User: My target is a putative hemerythrin-like metal-binding protein from Rhodospirillales: MTMIDWNPDFELGDDLIDSQHRQLLDLANFLIDAVDQHKEEQILKQAFDALLLYTQQHFKDEELLFEQRGCSKLEEHRKQHHVLEGEVRALWREDLLGFVDEMGQTLETWVLNRLIPHMTGEDQEAHVACRYI

The starting binder is an antibody Fv: VH: EVKLQESGAELVKPGASVKLSCKASGYTITSHQLDWVKQRPGQGLEWIGNINTKSNKLNYNEKFKNKATLTVDTSSSTAYMQLSSLTSDDSAVYYCARLLVTGSDDDSEYDGFWGQGTSVTVSS VL: DIVMTQSQKFMSTSVGDRVSITCKASQNVRHFLSWYQQKPGKSPKPLIYWADRRYTGVPDRFTGSRSGTDFTLTISNVQSEDLADYFCEQDYSLPITFGAGTKLELK

Modelled complex:
């Protein structure tokens, strides 16, 4: 899979959120590189830990920011975060139980098809719907 | 409505075997894994193992590897656990559980989908 | 096996109090810790996943926290319906293991 470059169009104009989005993109690219080099098995637990920690912290910070700004899409965004957390927890449990072959590729696919689109599309749409400042 | 309906209480003799059932309704049984858990009074919960209901792949706690056999019959939406060579230490309540809900399910509910439990009593 | 230790078997409380139930892992389990509530004659009900995330529908008075291998379930403003057994569970490493439980009782 191709590495994802930071695009100025991803910027939402909030220093904290943009910094966290850069960190998540760096994590996604780390996983892509490991899968491309066939080294994903060696780093899989570390990738899960990092991904879960960053998404957990980012979701909390983003929900707090949207709450403080009175954003109209806050509850929809919380539901999206809840769904994404459920999905990654299911992947972790399947990895723990050894039920998925090629879990590194599966995790990469989830990051690219679920998490990154949430960051670059749905977060941007929700942020624009904040009514103040 | 998701339910895990477990079979009724069992009174069995030492050395016998028993086969417990767990019938899934309200969802497709192959869409989720199933765990089995033992609970004795005063000893808390013990994880017995897990079955992938689509692939039939299994994990057992080593403590139960020679005690429990997990199977699933997808045509009847029923999972089974057979306990063999029963002793008084096997007297317990046994739960089947669906612990994880995928992100495509109802966002408003994560209540554990545990069966009601099956009491097994091994007579002395 | 990772041992999950709940050192207090019983805790006495009053309605309206704040209580903290502790669980200690024998090894680092990172944040892969869940809390369950179990009432007499009932199956366990999940409350908390990943150390500090509430399941949907769980009241805000239930909070989870982590400090290293020490995990805490805090119940603020205890209600009579909160009187139950509480268990921790780790799913970082196989076998999955549970704490022995803490029973919350009225004074």
């Amino acid at each position: 899979m191709t590495m994802i470059d930071w695009n100025p169009d991803f910027e939402l104009g909030d220093d904290l959120i943009d910094s966290q989005h850069r960190q998540l993109l760096d994590l996604a690219n780390f996983l892509i590189d490991a899968v491309d080099q066939h080294k994903e098995e060696q780093i899989l637990k570390q990738a899960f830990d990092a991904l879960l920690l960053y998404t957990q912290q980012h979701f909390k910070d983003e929900e707090l920011l949207f709450e403080q700004r009175g954003c109209s899409k806050l509850e929809e965004h919380r539901k999206q975060h809840h769904v994404l957390e459920g999905e990654v927890r299911a992947l972790w449990r399947e990895d723990l139980l050894g039920f998925v072959d090629e879990m590194g590729q599966t995790l990469e696919t989830w990051v690219l098809n679920r998490l990154i689109p949430h960051m670059t599309g749905e977060d941007q749409e929700a942020h624009v719907a904040c009514r103040y400042i | 409505e998701v339910k895990l309906q477990e079979s009724g209480a069992e009174l069995v003799k030492p050395g016998a075997s028993v086969k417990l059932s767990c019938k899934a309704s309200g969802y497709t049984i192959t869409s989720h894994q199933l765990d089995w858990v033992k609970q004795r009074p005063g000893q808390g919960l013990e994880w017995i193992g897990n079955i992938n209901t689509k692939s039939n792949k299994l994990n057992y706690n080593e403590k139960f590897k020679n005690k429990a056999t997990l199977t699933v019959d997808t045509s009847s939406s029923t999972a089974y656990m057979q306990l063999s060579s029963l002793t008084s230490d096997d007297s317990a309540v046994y739960y089947c559980a669906r612990l994880l809900v995928t992100g495509s399910d109802d966002d408003s509910e994560y209540d554990g989908f545990w069966g009601q439990g099956t009491s097994v009593t091994v007579s002395s | 096996d990772i041992v999950m230790t709940q050192s207090q078997k019983f805790m006495s409380t009053s309605v309206g109090d704040r209580v903290s139930i502790t669980c200690k892992a024998s090894q680092n389990v990172r944040h892969f810790l869940s809390w369950y509530q179990q009432k007499p004659g009932k199956s366990p009900k999940p409350l908390i996943y990943w150390a500090d995330r509430r399941y949907t529908g769980v009241p805000d008075r239930f909070t989870g926290s982590r400090s290293g291998t020490d995990f805490t379930l805090t119940i603020s403003n205890v209600q009579s319906e909160d009187l139950a057994d509480y268990f921790c569970e780790q799913d970082y490493s196989l076998p999955i293991t549970f704490g022995a439980g803490t029973k919350l009782e009225l004074k």

Where do they meet?

Reply: On a mostly helical face. The light chain covers target Leu52, Trp92 and Arg89 and forms salt bridges with Asp49, Lys60 and Glu85. The heavy chain engages target Arg93 and the hydrophobic pair Leu97 and Phe99. Numbering is sequential along each chain, not by an antibody scheme. All structures and outcomes here are predictions, with no binding measurements behind them.

User: How does a candidate with heavy-chain D111T plus light-chain R54T and L94S fare?

Reply: It comes out far ahead in the prediction and becomes the baseline. In CDR-L3, Leu94 lay against target Leu96 and Leu97, while the smaller serine keeps only Leu96. The other two positions have no stable target contact before or after. Elsewhere, light-chain Tyr49 gains a hydrogen bond to target His82, light-chain Phe32 reaches Arg89, and heavy-chain Asn59 reaches Phe99. No single mutation can take the credit.

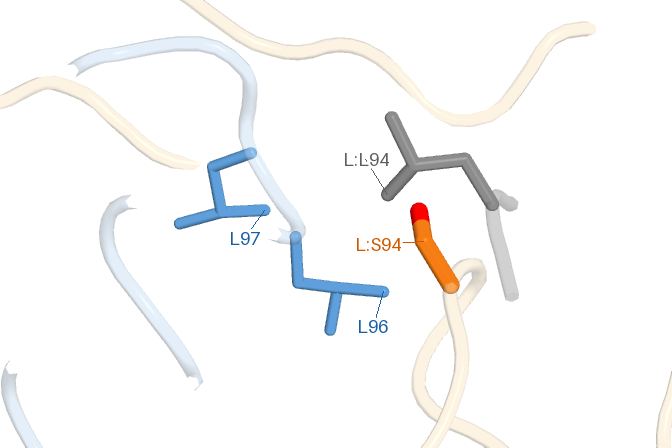
Light-chain L94S is shown with the old side chain gray, the new one orange, and target Leu96 and Leu97 blue. Throughout, dashed lines are the polar contacts of just the one model drawn; the description keeps to bonds found in a majority of the models.

User: What about heavy-chain I29L and T53E?

Reply: That pair falls behind and is dropped. Neither position, in CDR-H1 and CDR-H2, steadily touches the target in either form. However, heavy-chain Gln33 and Gly103 lose hydrogen bonds to target Glu94 and His82, respectively, suggesting an indirect effect on loop shape.

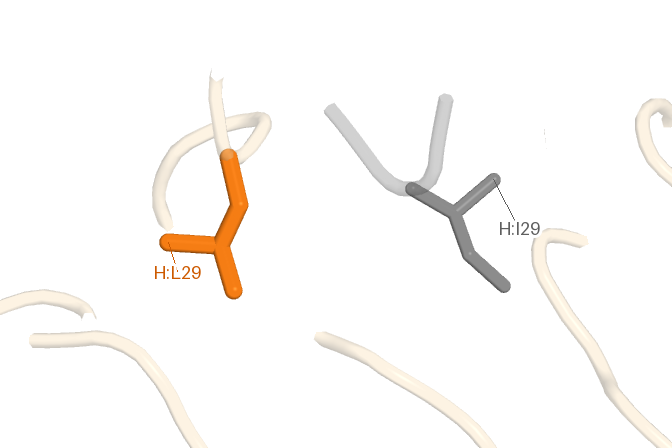
Heavy-chain I29L is shown with the old binder superimposed on the new pose.

User: And heavy-chain D105R with light-chain D52S?

Reply: The prediction puts it far behind, with no reliable placement on the target. Serine cannot form the salt bridge that CDR-L2 Asp52 makes with target Lys60. Heavy-chain Asp105 has no lasting contact, but arginine reverses a charge in CDR-H3. Either could be responsible, and the baseline stands.

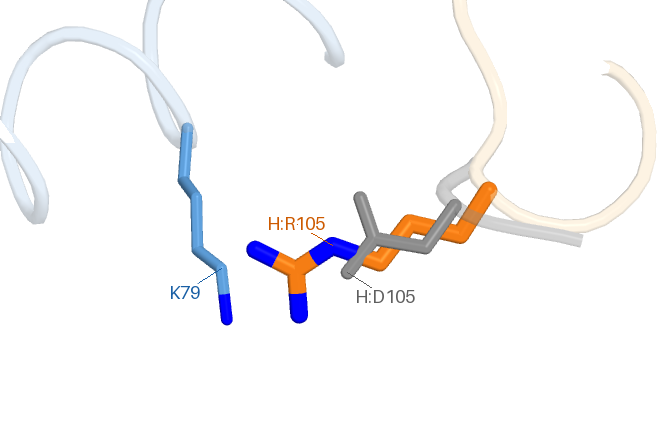
Heavy-chain D105R is overlaid on the earlier pose, near target Lys79.

User: Suppose we combine heavy-chain L58K with light-chain F32Y and Y49H?

Reply: This also lands far behind, without a trustworthy pose. In the baseline, light-chain Phe32 rests on target Leu52, Arg89 and Trp92, light-chain Tyr49 hydrogen-bonds to His82, and heavy-chain Leu58 grazes Leu97 and Phe99. The shorter histidine may not reach as tyrosine does, but the three effects cannot be separated.

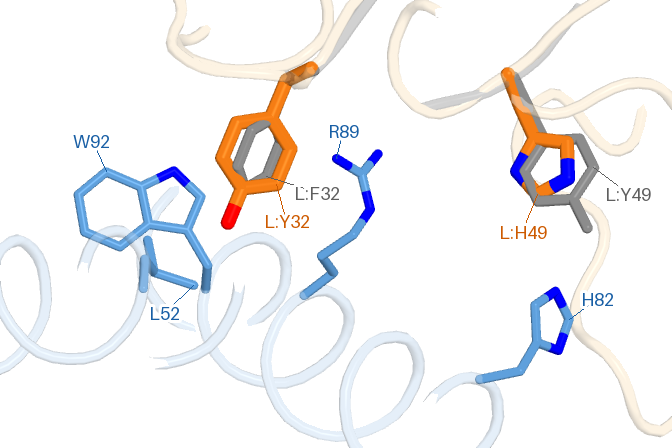
Light-chain F32Y and Y49H are placed on the earlier pose with target Leu52, His82, Arg89 and Trp92.

User: How do heavy-chain L58I and G112D do?

Reply: They come out ahead, and both join the baseline. Ile58 in CDR-H2 only brushes target Phe99, and CDR-H3 position 112 still makes no regular contact. The pose shifts, though: heavy-chain Leu100, Glu109 and Tyr110 gain packing on target Arg89, His82 and Gly86, respectively. Heavy-chain Lys57 and Gly103 give up hydrogen bonds, and light-chain Phe32 leaves Arg89. The benefit may lie in how CDR-H3 settles against the helix.

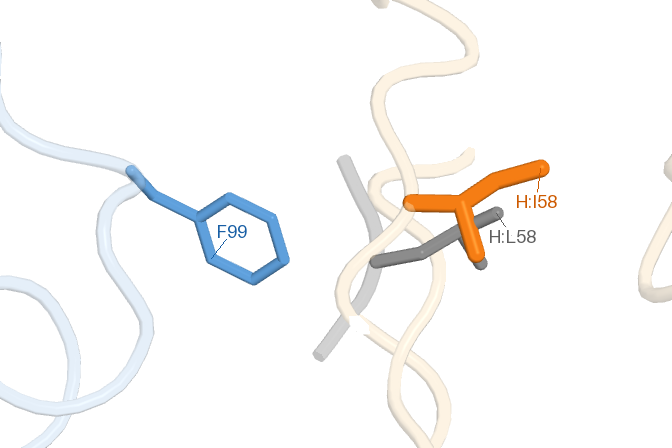
Heavy-chain L58I appears beside target Phe99.

User: What happens with heavy-chain K57W and light-chain S94D?

Reply: The candidate finishes far behind, and no dependable pose emerges. CDR-H2 Lys57 lays its hydrocarbon stem on target Phe99 and pairs its charge with Asp101, a pairing tryptophan cannot supply. Light-chain Asp94 would also put a charge beside hydrophobic target Leu96. Both are plausible costs, and neither mutation is kept.

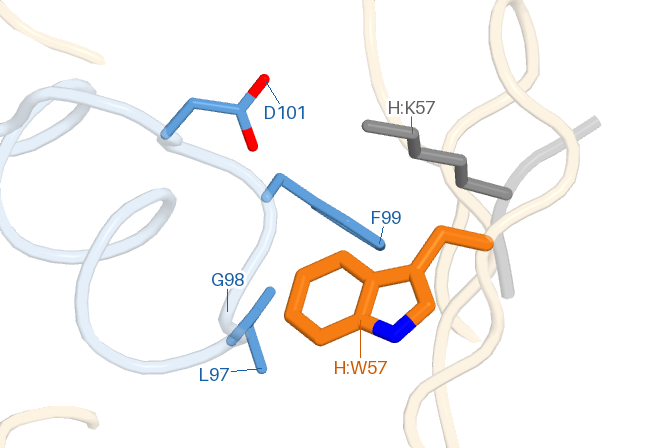
Heavy-chain K57W is set on the earlier pose among target Leu97, Gly98, Phe99 and Asp101.

User: And heavy-chain L99Q and Y110E with light-chain R30H?

Reply: Those come out behind the baseline. CDR-H3 Tyr110 lies on target Gly86 and Glu87, whereas glutamate loses that contact, perhaps because it lacks the ring and faces another acid. CDR-L1 His30 still touches target Asp49, but without arginine's salt bridge. Heavy-chain position 99 meets target Arg93 either way.

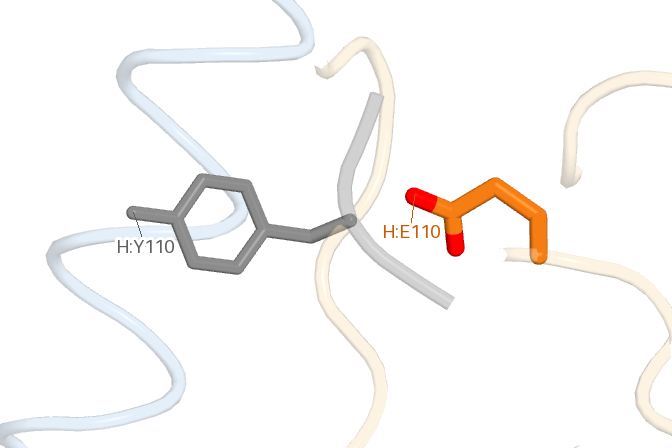
Heavy-chain Y110E is shown with the old binder aligned to the new pose.

User: What do light-chain Y49F and Y55V do?

Reply: They put the candidate far behind in the prediction. Framework Tyr49 hydrogen-bonds to target His82 and Glu85 and presses against both and Arg89; phenylalanine, lacking the hydroxyl, merely skims Glu85 and Arg89. In CDR-L2, valine loses Tyr55's hydrogen bond to Arg89. Light-chain Asp91 gains a salt bridge to that arginine, but this polar patch seems to need at least one of the tyrosines.

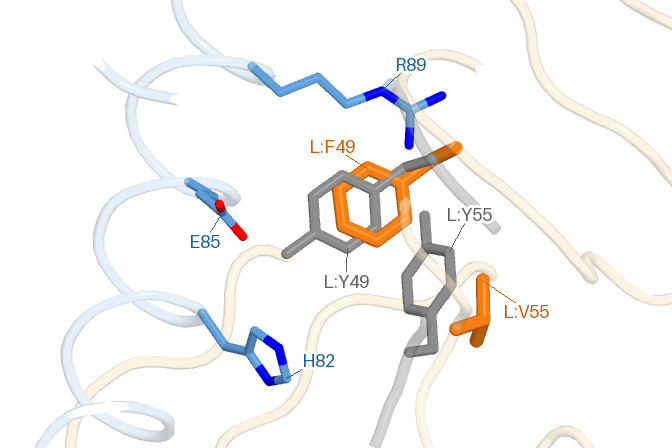
Light-chain Y49F and Y55V face target His82, Glu85 and Arg89.

User: How about light-chain F32W with Y55F?

Reply: It comes out about level, so the baseline stays. CDR-L1 Trp32 keeps target Leu52 and Trp92, adds Arg89 and hydrogen-bonds to Asp49, while light-chain Phe55 loses the hydrogen bond to Arg89. A gain may cancel a loss, or neither may matter much.

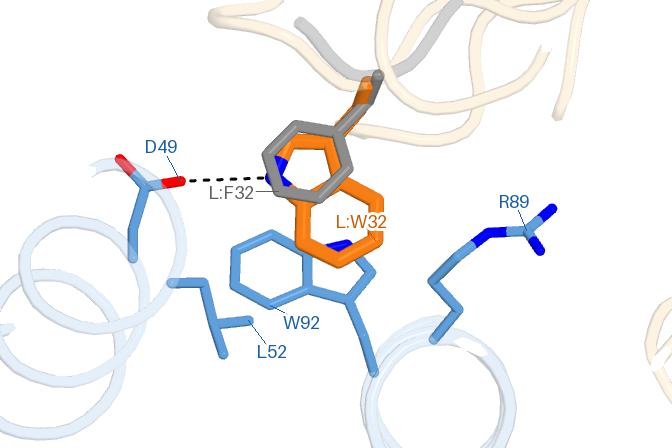
Light-chain F32W sits among target Asp49, Leu52, Arg89 and Trp92.

User: What of heavy-chain L100G and light-chain I96K?

Reply: That candidate ends up far behind, its placement uncertain. Glycine removes the CDR-H3 side chain that covers target Arg89, Ala90 and Arg93. In CDR-L3, lysine brings a charge where isoleucine meets target Leu96. Losing nonpolar packing at either spot could explain the result.

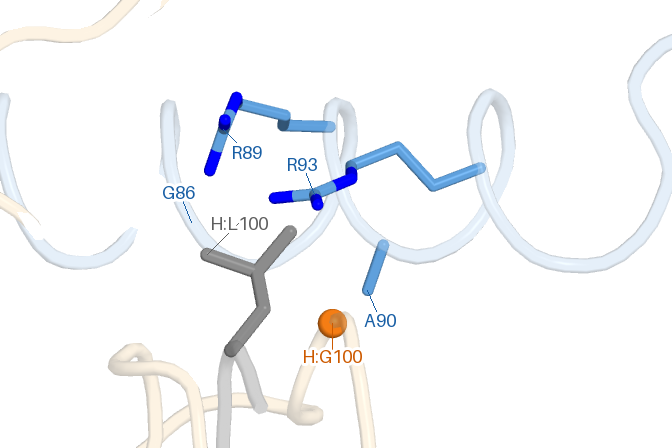
Heavy-chain L100G is drawn with target Gly86, Arg89, Ala90 and Arg93.

User: And light-chain H31K, Y55H and I96L?

Reply: Together they fall far behind. CDR-L1 His31 contacts target Leu52, Leu53 and Gln56; lysine retains only Leu53 and approaches target Lys60, where repulsion is likely. Light-chain His55 loses the hydrogen bond to target Arg89, and the new light-chain leucine scarcely reaches target Leu96. Contacts loosen at all three positions, so the blame may be shared.

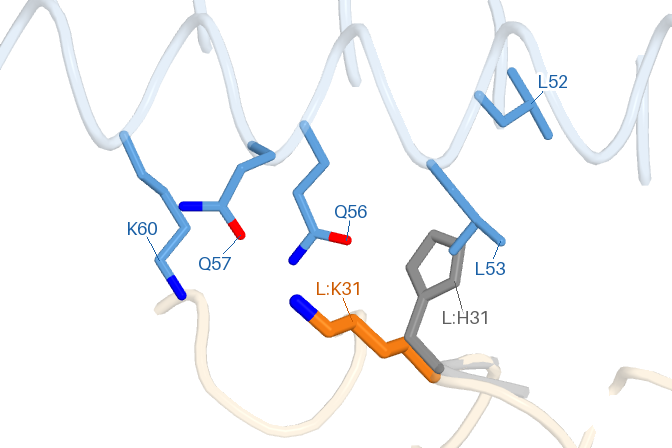
Light-chain H31K appears with target Leu52, Leu53, Gln56, Gln57 and Lys60.

User: Where do heavy-chain I58P and light-chain D91N land?

Reply: Behind the baseline, though their own contacts do not explain why. Heavy-chain position 58 still grazes target Phe99, and light-chain position 91 keeps its backbone hydrogen bond to target Trp92. Heavy-chain Glu109 and Tyr110 lose packing on His82 and Glu87, so the effect may be indirect.

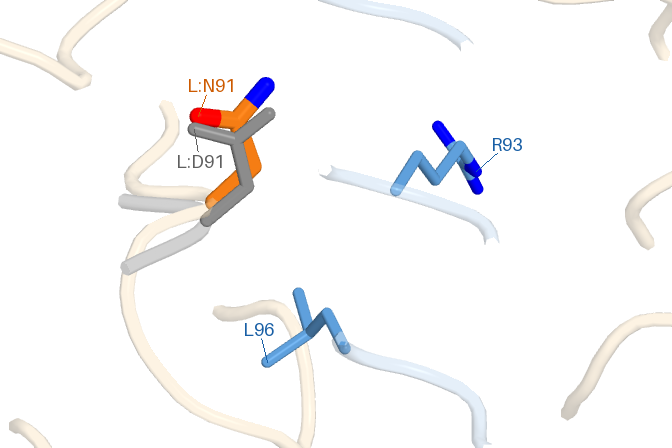
Light-chain D91N is shown near target Arg93 and Leu96.

User: What if light-chain F32W is paired with heavy-chain Y110R?

Reply: The prediction places that combination behind. The pose moves, with heavy-chain Arg110 meeting target His82 instead of Gly86 and Glu87, and light-chain Trp32 meeting Arg89 instead of Leu52 and Trp92. Since F32W appears in a level candidate, suspicion falls on losing Tyr110, although that mutation is not isolated.

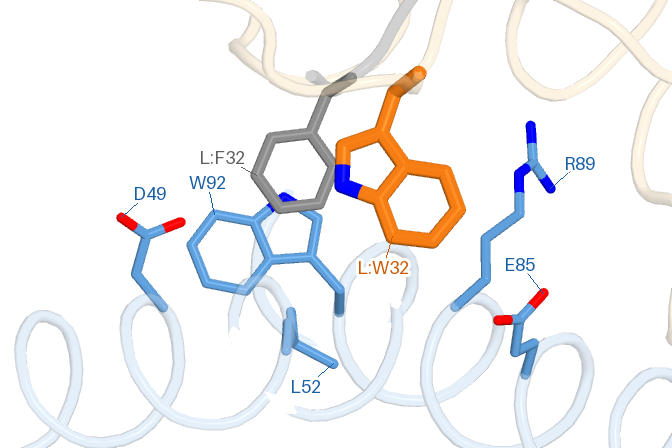
Light-chain F32W is drawn with target Asp49, Leu52, Glu85, Arg89 and Trp92.

User: How do light-chain Y49E and Y92M compare?

Reply: They come out far behind. Light-chain Glu49 forms a salt bridge with target Arg89 but gives up tyrosine's hydrogen bonds to His82 and Glu85. CDR-L3 Met92 only brushes target Trp92, where tyrosine packed. The salt bridge from heavy-chain Asp35 to target Arg93 also disappears. New charge pairing apparently cannot make up for these losses.

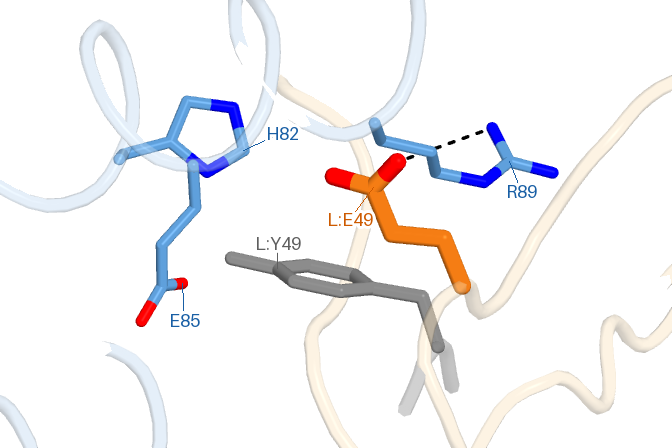
Light-chain Y49E faces target His82, Glu85 and Arg89.

User: And heavy-chain N56D with light-chain F32V?

Reply: This candidate comes out ahead and becomes the baseline. Light-chain Val32 only skims target Leu52 and leaves Trp92, while CDR-H2 position 56 has no steady contact either way. Light-chain Tyr92 gains hydrogen bonds to target Asp49 and, through its backbone, Trp92, as light-chain Asp52 and Asp91 lose theirs to Gln56 and Trp92. Valine may give Tyr92 room to settle, but N56D could contribute too.

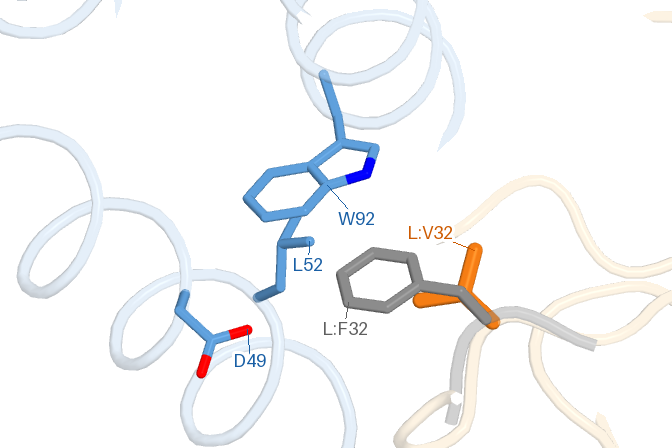
Light-chain F32V appears beside target Asp49, Leu52 and Trp92.

User: Which design is best overall?

Reply: The current baseline, far ahead of the start in the prediction. It carries heavy-chain N56D, L58I, D111T and G112D, plus light-chain F32V, R54T and L94S.

Its sequence is: VH: EVKLQESGAELVKPGASVKLSCKASGYTITSHQLDWVKQRPGQGLEWIGNINTKSDKINYNEKFKNKATLTVDTSSSTAYMQLSSLTSDDSAVYYCARLLVTGSDDDSEYTDFWGQGTSVTVSS VL: DIVMTQSQKFMSTSVGDRVSITCKASQNVRHVLSWYQQKPGKSPKPLIYWADRTYTGVPDRFTGSRSGTDFTLTISNVQSEDLADYFCEQDYSSPITFGAGTKLELK

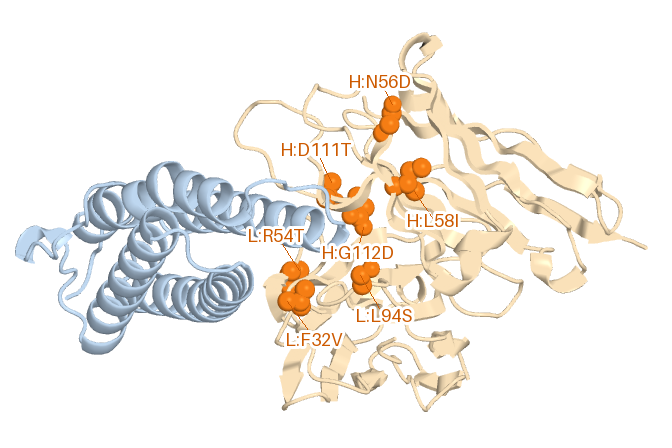
The whole complex shows the target in pale blue and the binder in pale orange, with mutated side chains as orange spheres.

User: What does this target want from a binder?

Reply: On the light chain, the predictions favor Tyr49 bonding to target His82 and Glu85, Trp50 spanning Gln56 to Arg89, His31 on Leu52, and Tyr92 against Asp49 and Trp92. Small side chains are accommodated at light-chain positions 32 and 94. On the heavy chain, they favor nonpolar Leu100 along target Arg89 and Arg93, aromatic Tyr110 over Gly86, and the CDR-H2 asparagines around Leu97 and Phe99.

They also favor complementary charges: heavy-chain Asp35 and Lys57 opposite target Arg93 and Asp101, and light-chain Arg30, Asp52 and Arg53 opposite target Asp49, Lys60 and Glu85.

Candidates fall behind when they remove such pairs, replace light-chain Tyr49 or heavy-chain Leu100 or Tyr110, or put charge beside target Leu96 or lysine near Lys60. Because the mutations come in groups, each preference remains an inference.